# Substitutions in a nanobody against a DUF3781 protein

The target is a DUF3781 domain-containing protein from Eubacteriales: MRRVAPARAGEGTVRENTAPPRPHELHTTPLGAARLCKNLGFAPQDVMRQCIRCIAQPGAVYQRRGKNWYITSADCEFVVNAGSGTVITAHRRPPPQNGS

The starting binder is a nanobody of 119 residues: QVQLQESGGGLVQAGGSLRLSCAASGYTGSINLTAWYRQAPGKEREFVAAILRSGSAAYADSVKGRFTISRDNAKNTVYLQMNSLKPEDTAVYYCAALELTEYSATFYWGQGTQVTVSS

Computed backbone of the complex, before any changes:
Amino acid sequence: MRRVAPARAGEGTVRENTAPPRPHELHTTPLGAARLCKNLGFAPQDVMRQCIRCIAQPGAVYQRRGKNWYITSADCEFVVNAGSGTVITAHRRPPPQNGS
Amino acid sequence: QVQLQESGGGLVQAGGSLRLSCAASGYTGSINLTAWYRQAPGKEREFVAAILRSGSAAYADSVKGRFTISRDNAKNTVYLQMNSLKPEDTAVYYCAALELTEYSATFYWGQGTQVTVSS
Repeated sequence: MRRVAPARAGEGTVRENTAPPRPHELHTTPLGAARLCKNLGFAPQDVMRQCIRCIAQPGAVYQRRGKNWYITSADCEFVVNAGSGTVITAHRRPPPQNGS
Repeated sequence: QVQLQESGGGLVQAGGSLRLSCAASGYTGSINLTAWYRQAPGKEREFVAAILRSGSAAYADSVKGRFTISRDNAKNTVYLQMNSLKPEDTAVYYCAALELTEYSATFYWGQGTQVTVSS
């Protein structure tokens, strides 16, 4: 039996019977990079490095909604286009605290 | 299906170096990211390093400057060069690969390799 992430960790459909449609390099665009810098405080020269670090954290949850994967990691949610692998944007999730 | 096999673990003195390998077999053309994680006894698994197919890499703060992740596409192998090892680096190291496609999100995990750093 292969080790496969449980469905709870990734809400997308997990199938073994079909080869993936094509390989995609995870990447961003100038607009996506600007959003990541603005929304998360990423350094412009390190945007993808910082994205990789967040996306690869243990306990990251992957959910498919429409055209995009929503990847929740710690206090952040990343939006990645499923067809192209483009990191479109990300936001910090507000903490569940009463002191806003 | 992707299978991952770690190797290169072992016992090493503090201050020493070790190189871990993660060999991938099966259909590997759709892997977006390969990463190393580690888990010490009684602790939660933590992220160590990750690398994209392009070679772009990211590191946990605790290993930055000491560990280097790299890949050899011809061998379908990802390496973790670990320098200046400390006793707190002692853990089982796991390789994982992310396949994130239009249709699915799948993680493939290796079985782990033990690294023990003696003081």

The target's site includes a helix carrying R49, I52, R53 and A56, strands carrying Y62, R64 and W69, and a loop around H24 to L26. Initially, the binder's CDR2 and framework lie against the helix, CDR3 covers the strands, and CDR1 reaches both loop and helix. Numbering is sequential along each chain and follows no antibody scheme.

All structures and binding effects here are computed, not measured. Each round alters the parent sequence, meaning the best design so far.

## Y27F + S30F

Neither Y27 nor S30, in the binder's CDR1, touches the target steadily. Had the binder carried Y27F + S30F, would its predicted hold be firmer?

No, it would be less firm, and the parent sequence stays. The variant has no reliable pose, so contacts cannot explain the loss.

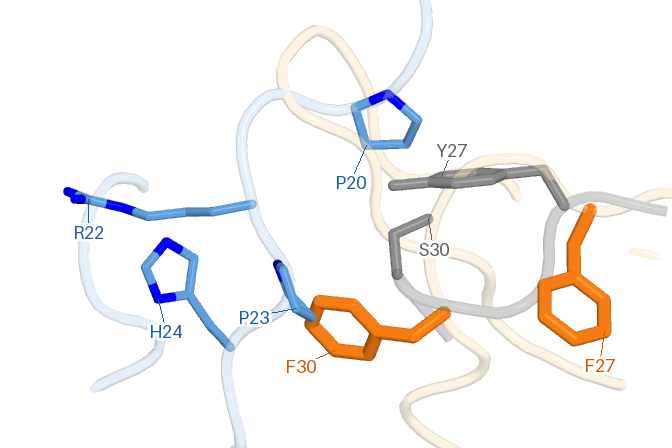
S30F + Y27F overlaid on the parent pose, with old side chains gray, new ones orange, and target P20, R22, P23 and H24 blue. These views use one predicted model apiece and draw its polar contacts as dashes; only those that persist from model to model count as bonds in the text.

## A50I + L52W + E102W

Binder A50 grazes target I52 and A56, while binder L52 rests against target L26 and I52. Binder E102 has a backbone hydrogen bond to target R64 and lies against G83. Is binding predicted to improve with A50I + L52W + E102W?

No, it worsens, and the set is dropped. No dependable pose emerges. All three side chains grow, so crowding is plausible, though none can be blamed individually.

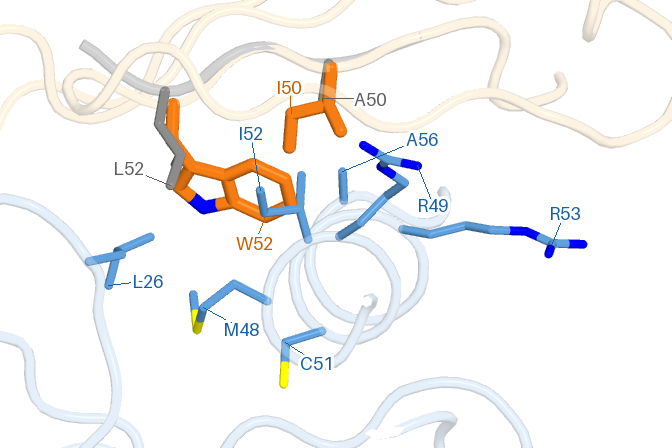
L52W + A50I overlaid on the parent pose, near target L26, I52 and A56.

## L33Y

Binder L33 sits against A56 of the target helix. How would binding shift with L33Y?

It is predicted to weaken, so leucine stays. The new pose is uncertain, but tyrosine's larger, polar-tipped ring may fit this nonpolar spot poorly.

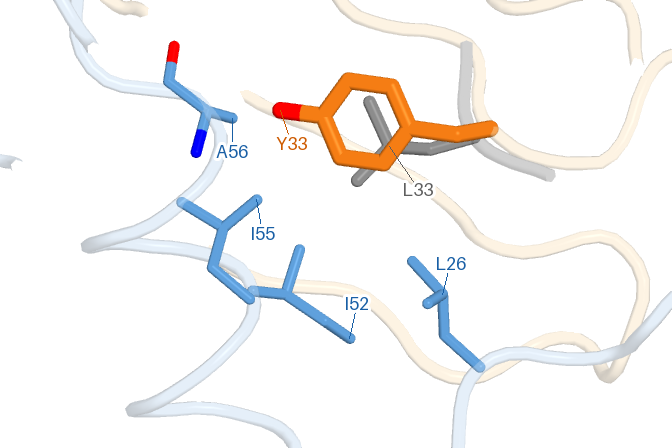
L33Y overlaid on the parent pose, near target L26, I52, I55 and A56.

## L98I

In CDR3, binder L98 leans on target Y62. Is L98I expected to increase affinity?

Yes, an increase is expected, and L98I enters the parent sequence. The pose shifts, leaving I98 only brushing target I55, A56 and Y62. These light contacts do not explain the gain, though branching nearer the backbone may help CDR3 settle differently.

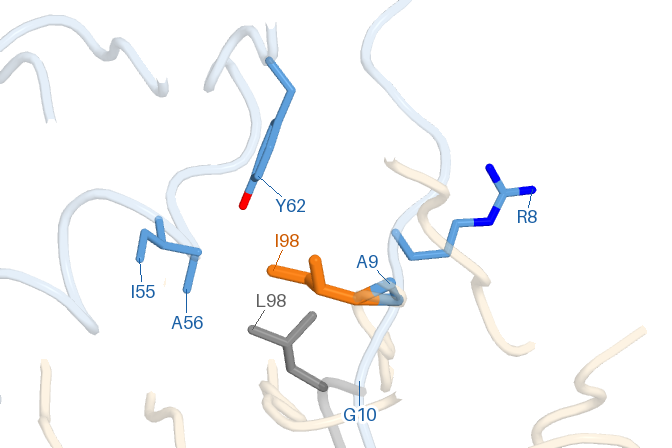
L98I near target I55, A56 and Y62.

## E102D + Y108R

Binder E102 now has backbone hydrogen bonds to target H24 and R64 and rests on A82. Binder Y108 has no steady partner. Does E102D + Y108R leave the target more firmly bound in the prediction?

No, far less firmly, and both are discarded. No reliable pose remains. The shorter aspartate might disturb the contacts at 102, but the new positive charge at 108 could also be responsible.

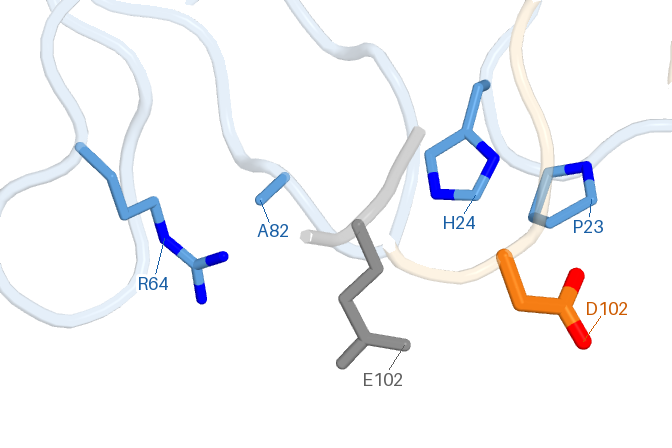
E102D overlaid on the parent pose, near target H24, R64 and A82.

## S30Y + T34Y + Y108E

Binder S30, T34 and Y108 all lack lasting target contacts. Would you expect S30Y + T34Y + Y108E to loosen the hold?

Yes, the predicted hold loosens, and the parent sequence stands. The variant cannot be placed with confidence. Added bulk or charge may disturb the binder's own loops.

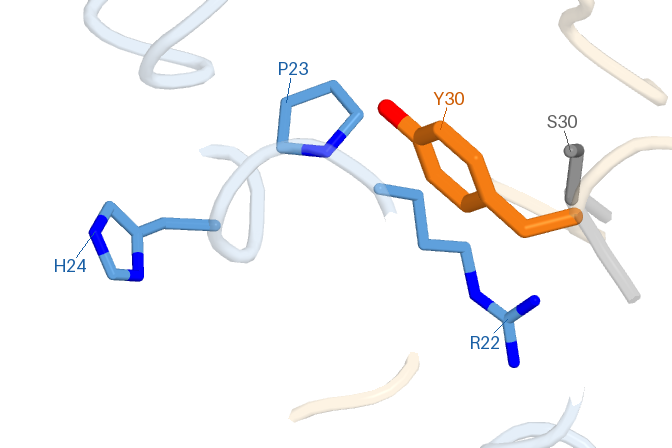
S30Y near target R22, P23 and H24.

## N32D + S104G + F107M

Binder N32 hydrogen-bonds to the backbone of target H24. In CDR3, S104 grazes target W69 and F107 lies against target Y62. Had the binder carried N32D + S104G + F107M, would its modelled grip be firmer?

No, it would be far weaker, so none is kept. The pose is unresolved. Aspartate lacks asparagine's hydrogen-bond donor, glycine adds flexibility and methionine removes an aromatic ring, any of which could contribute.

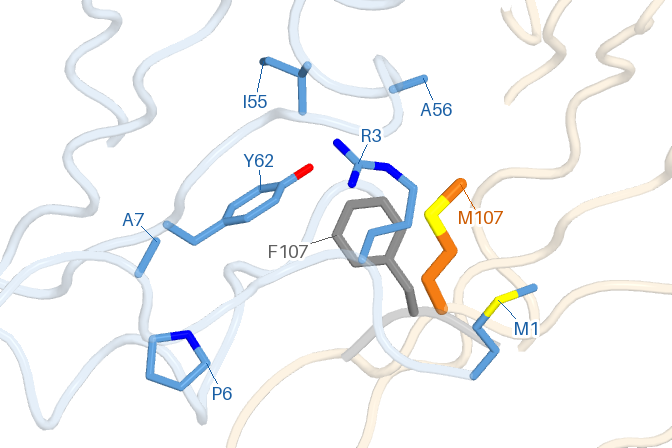
F107M near target I55, A56 and Y62.

## R53I + A57V

In the binder's CDR2, R53 brushes target E25, and A57 brushes target R49 and I52. Is the binder predicted to bind better with R53I + A57V?

No, far worse, and the pair is dropped. No trustworthy pose results. Losing a positive charge near target E25 may hurt, as may branching at binder position 57.

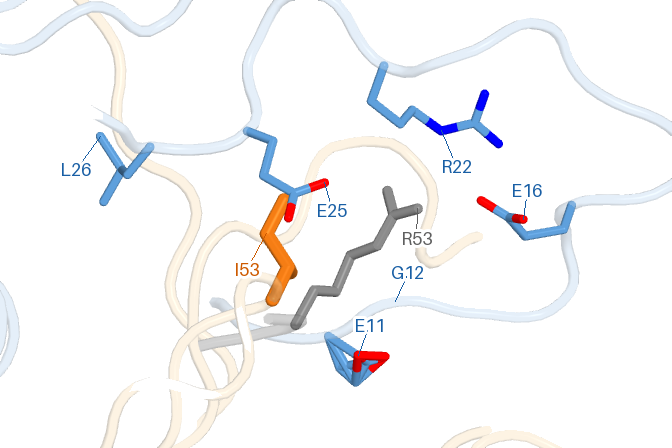
Binder R53I overlaid on the parent pose, near target E25 and L26.

## G29D + A97S + S104H

Binder G29 in CDR1 and A97 in CDR3 have no steady target contact, and S104 just reaches target W69. How would binding shift with G29D + A97S + S104H?

It is predicted to strengthen, and all three carry forward. D29 grazes target H24, S97 still lacks a partner, and H104 only brushes target W69. As the pose shifts, binder Y59 gains a backbone hydrogen bond to target R53, and binder I98 settles against target Y62. The benefit may be indirect and cannot be assigned to one substitution.

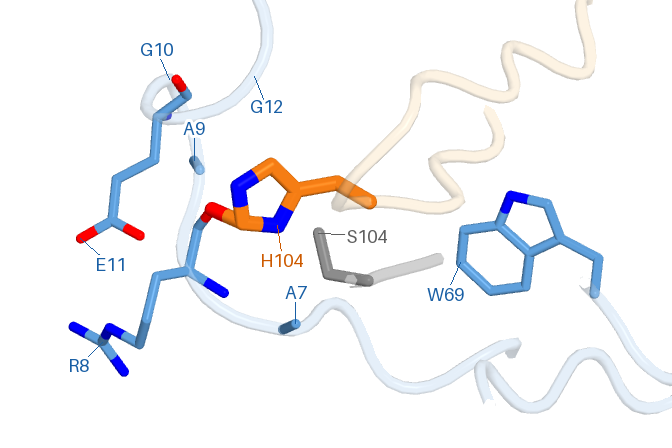
S104H near target W69 and A7 to G12.

## S56I + H104S

Binder S56, in CDR2, lightly touches target I52, as binder H104 does target W69. Is S56I + H104S expected to increase affinity?

Yes, an increase is expected, and this becomes the parent sequence. Binder I56 packs against target I52, while the restored S104 still grazes W69. The pose moves, and binder I98 loses its packing with target Y62. Covering the helix with a nonpolar side chain is a plausible benefit, although neither substitution is tested alone.

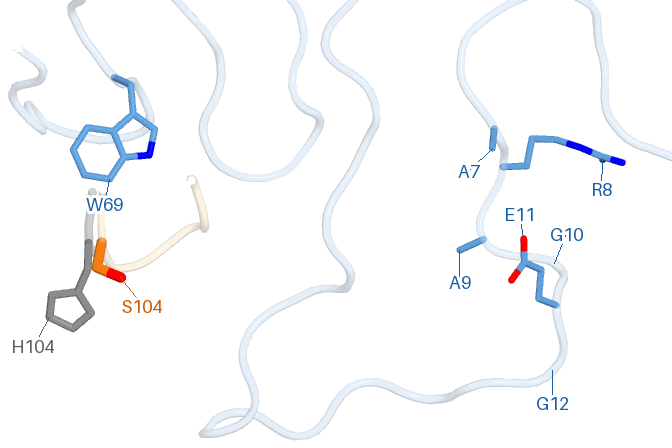
H104S near target W69 and A7 to G12.

## S54I + T101N

Binder S54 lies against target E25 and makes a backbone hydrogen bond to it. Binder T101 makes one to target W69. Does S54I + T101N leave the target more firmly bound in the model?

No, about as firmly, so the parent sequence stays. These contacts survive a shift in pose, probably because backbone bonds need no particular side chain.

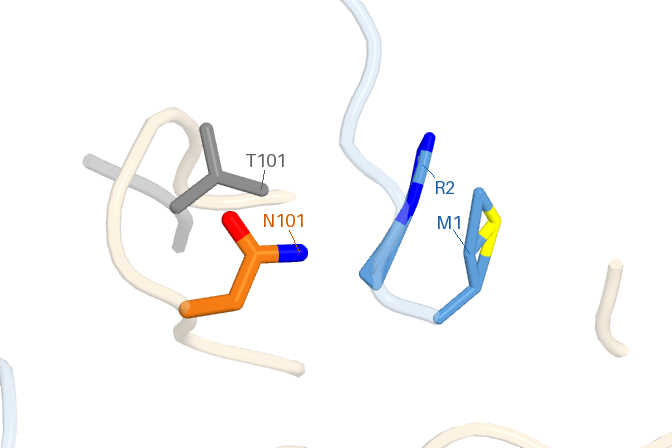
T101N near target M1 and R2.

## S30L + Y59G

Binder S30 has no steady partner, and Y59 hydrogen-bonds through its backbone to target R53. Would you expect S30L + Y59G to loosen the hold?

No, the predicted hold is about the same, and the pair is not retained. L30 rests against target R22 and P23, and G59 keeps the backbone bond. Binder E102 gains a backbone bond to target H24, and binder Y103 meets target V14. The added contacts bring no net gain, perhaps offset by glycine's flexibility.

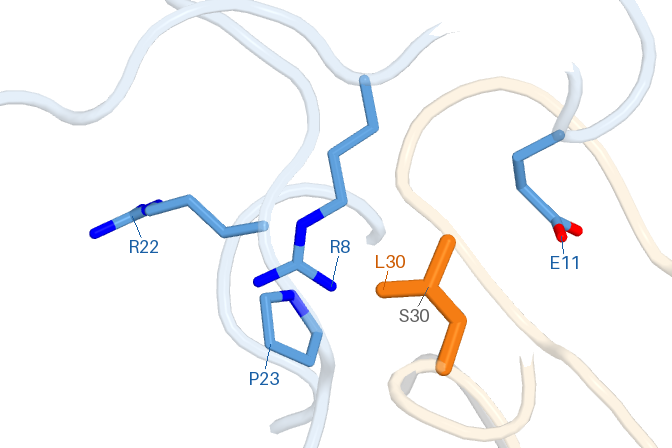
S30L near target R22 and P23, with the old binder overlaid on the new pose.

## R53Y + L100V

Binder R53 now lies against target E25, and binder L100 against target Y62 and W69. Had the binder carried R53Y + L100V, would its computed hold be firmer?

No, it would be less firm, and both are dropped. In a shifted pose, Y53 makes a backbone hydrogen bond to target E25, which binder L52 now also touches. V100 still meets both rings. The lost positive charge or valine's shorter reach could account for the decline.

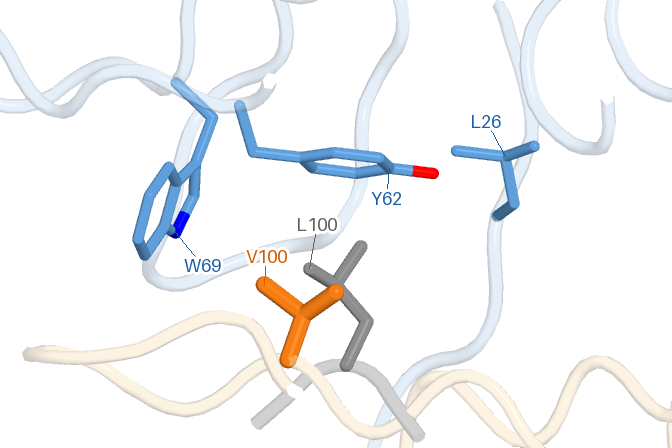
L100V near target L26, Y62 and W69.

## D29F + T106V

Binder D29 now grazes target P23, while T106 in CDR3 has no lasting contact. Is binding predicted to be better with D29F + T106V?

No, about the same, and the parent sequence stands. The pose shifts, but neither new residue engages the target steadily, which may explain the tolerance.

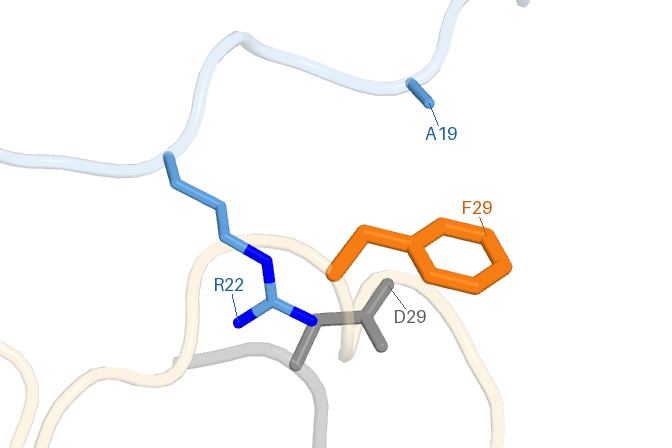
D29F near target A19 and R22.

## A57S

Binder A57 only brushes target R49. How would binding shift with A57S?

It is predicted to stay about level, so alanine remains. The pose moves and S57 forms a backbone hydrogen bond to target R49, possibly just replacing a bond to water.

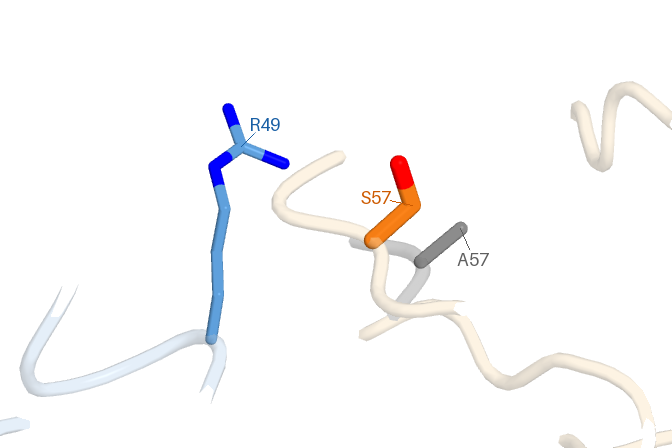
A57S near target R49.

## L52I + A58K

Binder L52 contacts target L26 and I52, and binder A58 nestles against target R49, I52 and R53. Is L52I + A58K expected to increase affinity?

No, a large decrease is expected, and neither is kept. No reliable pose emerges. Lysine could bring crowding and repulsion beside two arginines, while isoleucine may fit less well than leucine.

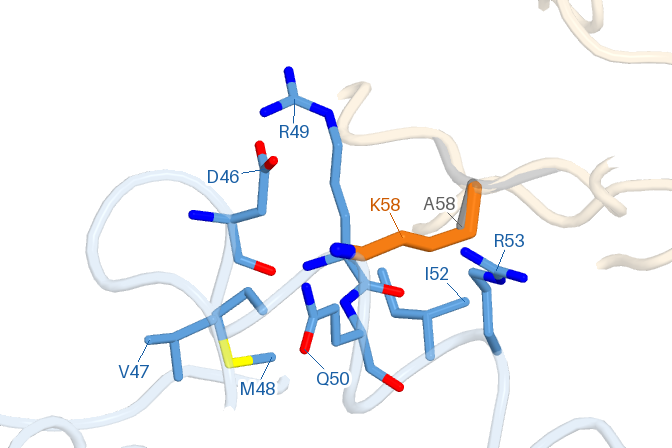
A58K overlaid on the parent pose, near target R49, I52 and R53.

## The resulting design

The best design carries G29D + S56I + A97S + L98I: QVQLQESGGGLVQAGGSLRLSCAASGYTDSINLTAWYRQAPGKEREFVAAILRSGIAAYADSVKGRFTISRDNAKNTVYLQMNSLKPEDTAVYYCASIELTEYSATFYWGQGTQVTVSS

It is predicted to bind far better than the start, with moderate confidence in the modelled interface.

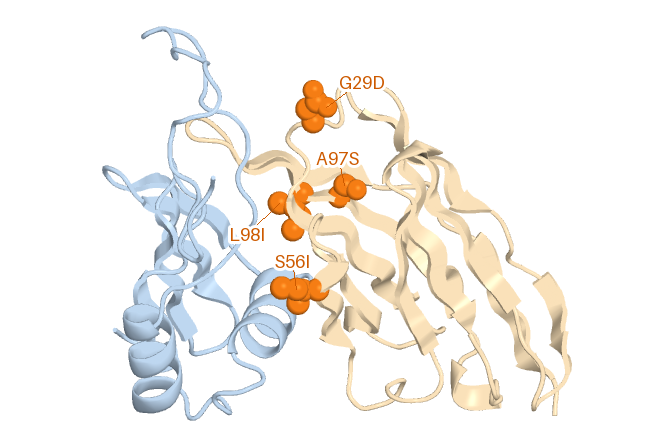
The final complex, with the target pale blue, the binder pale orange, and side chains that differ from the start as orange spheres.

Along the target helix, the predictions favor nonpolar packing from binder L33, Y37, F47, L52 and I56, a small A58, and an acidic D61 forming a salt bridge with target R53. Over target Y62 and W69, they favor the binder's nonpolar L100, A105 and F107, with isoleucine preferred to leucine at 98.

At the target loop, the favored design keeps binder N32 bonded to the H24 backbone and binder R53 beside acidic E25. Binder positions 54, 59, 101 and 102 supply backbone hydrogen bonds, and the first three tolerate the replacements tried.

The predictions disfavor tyrosine at binder position 33. Less certainly, because the substitutions come in groups, they disfavor aromatic residues at 30, lysine at 58, and replacing binder N32, L52, R53, L100, E102 or F107. An extra contact does not by itself ensure stronger predicted binding.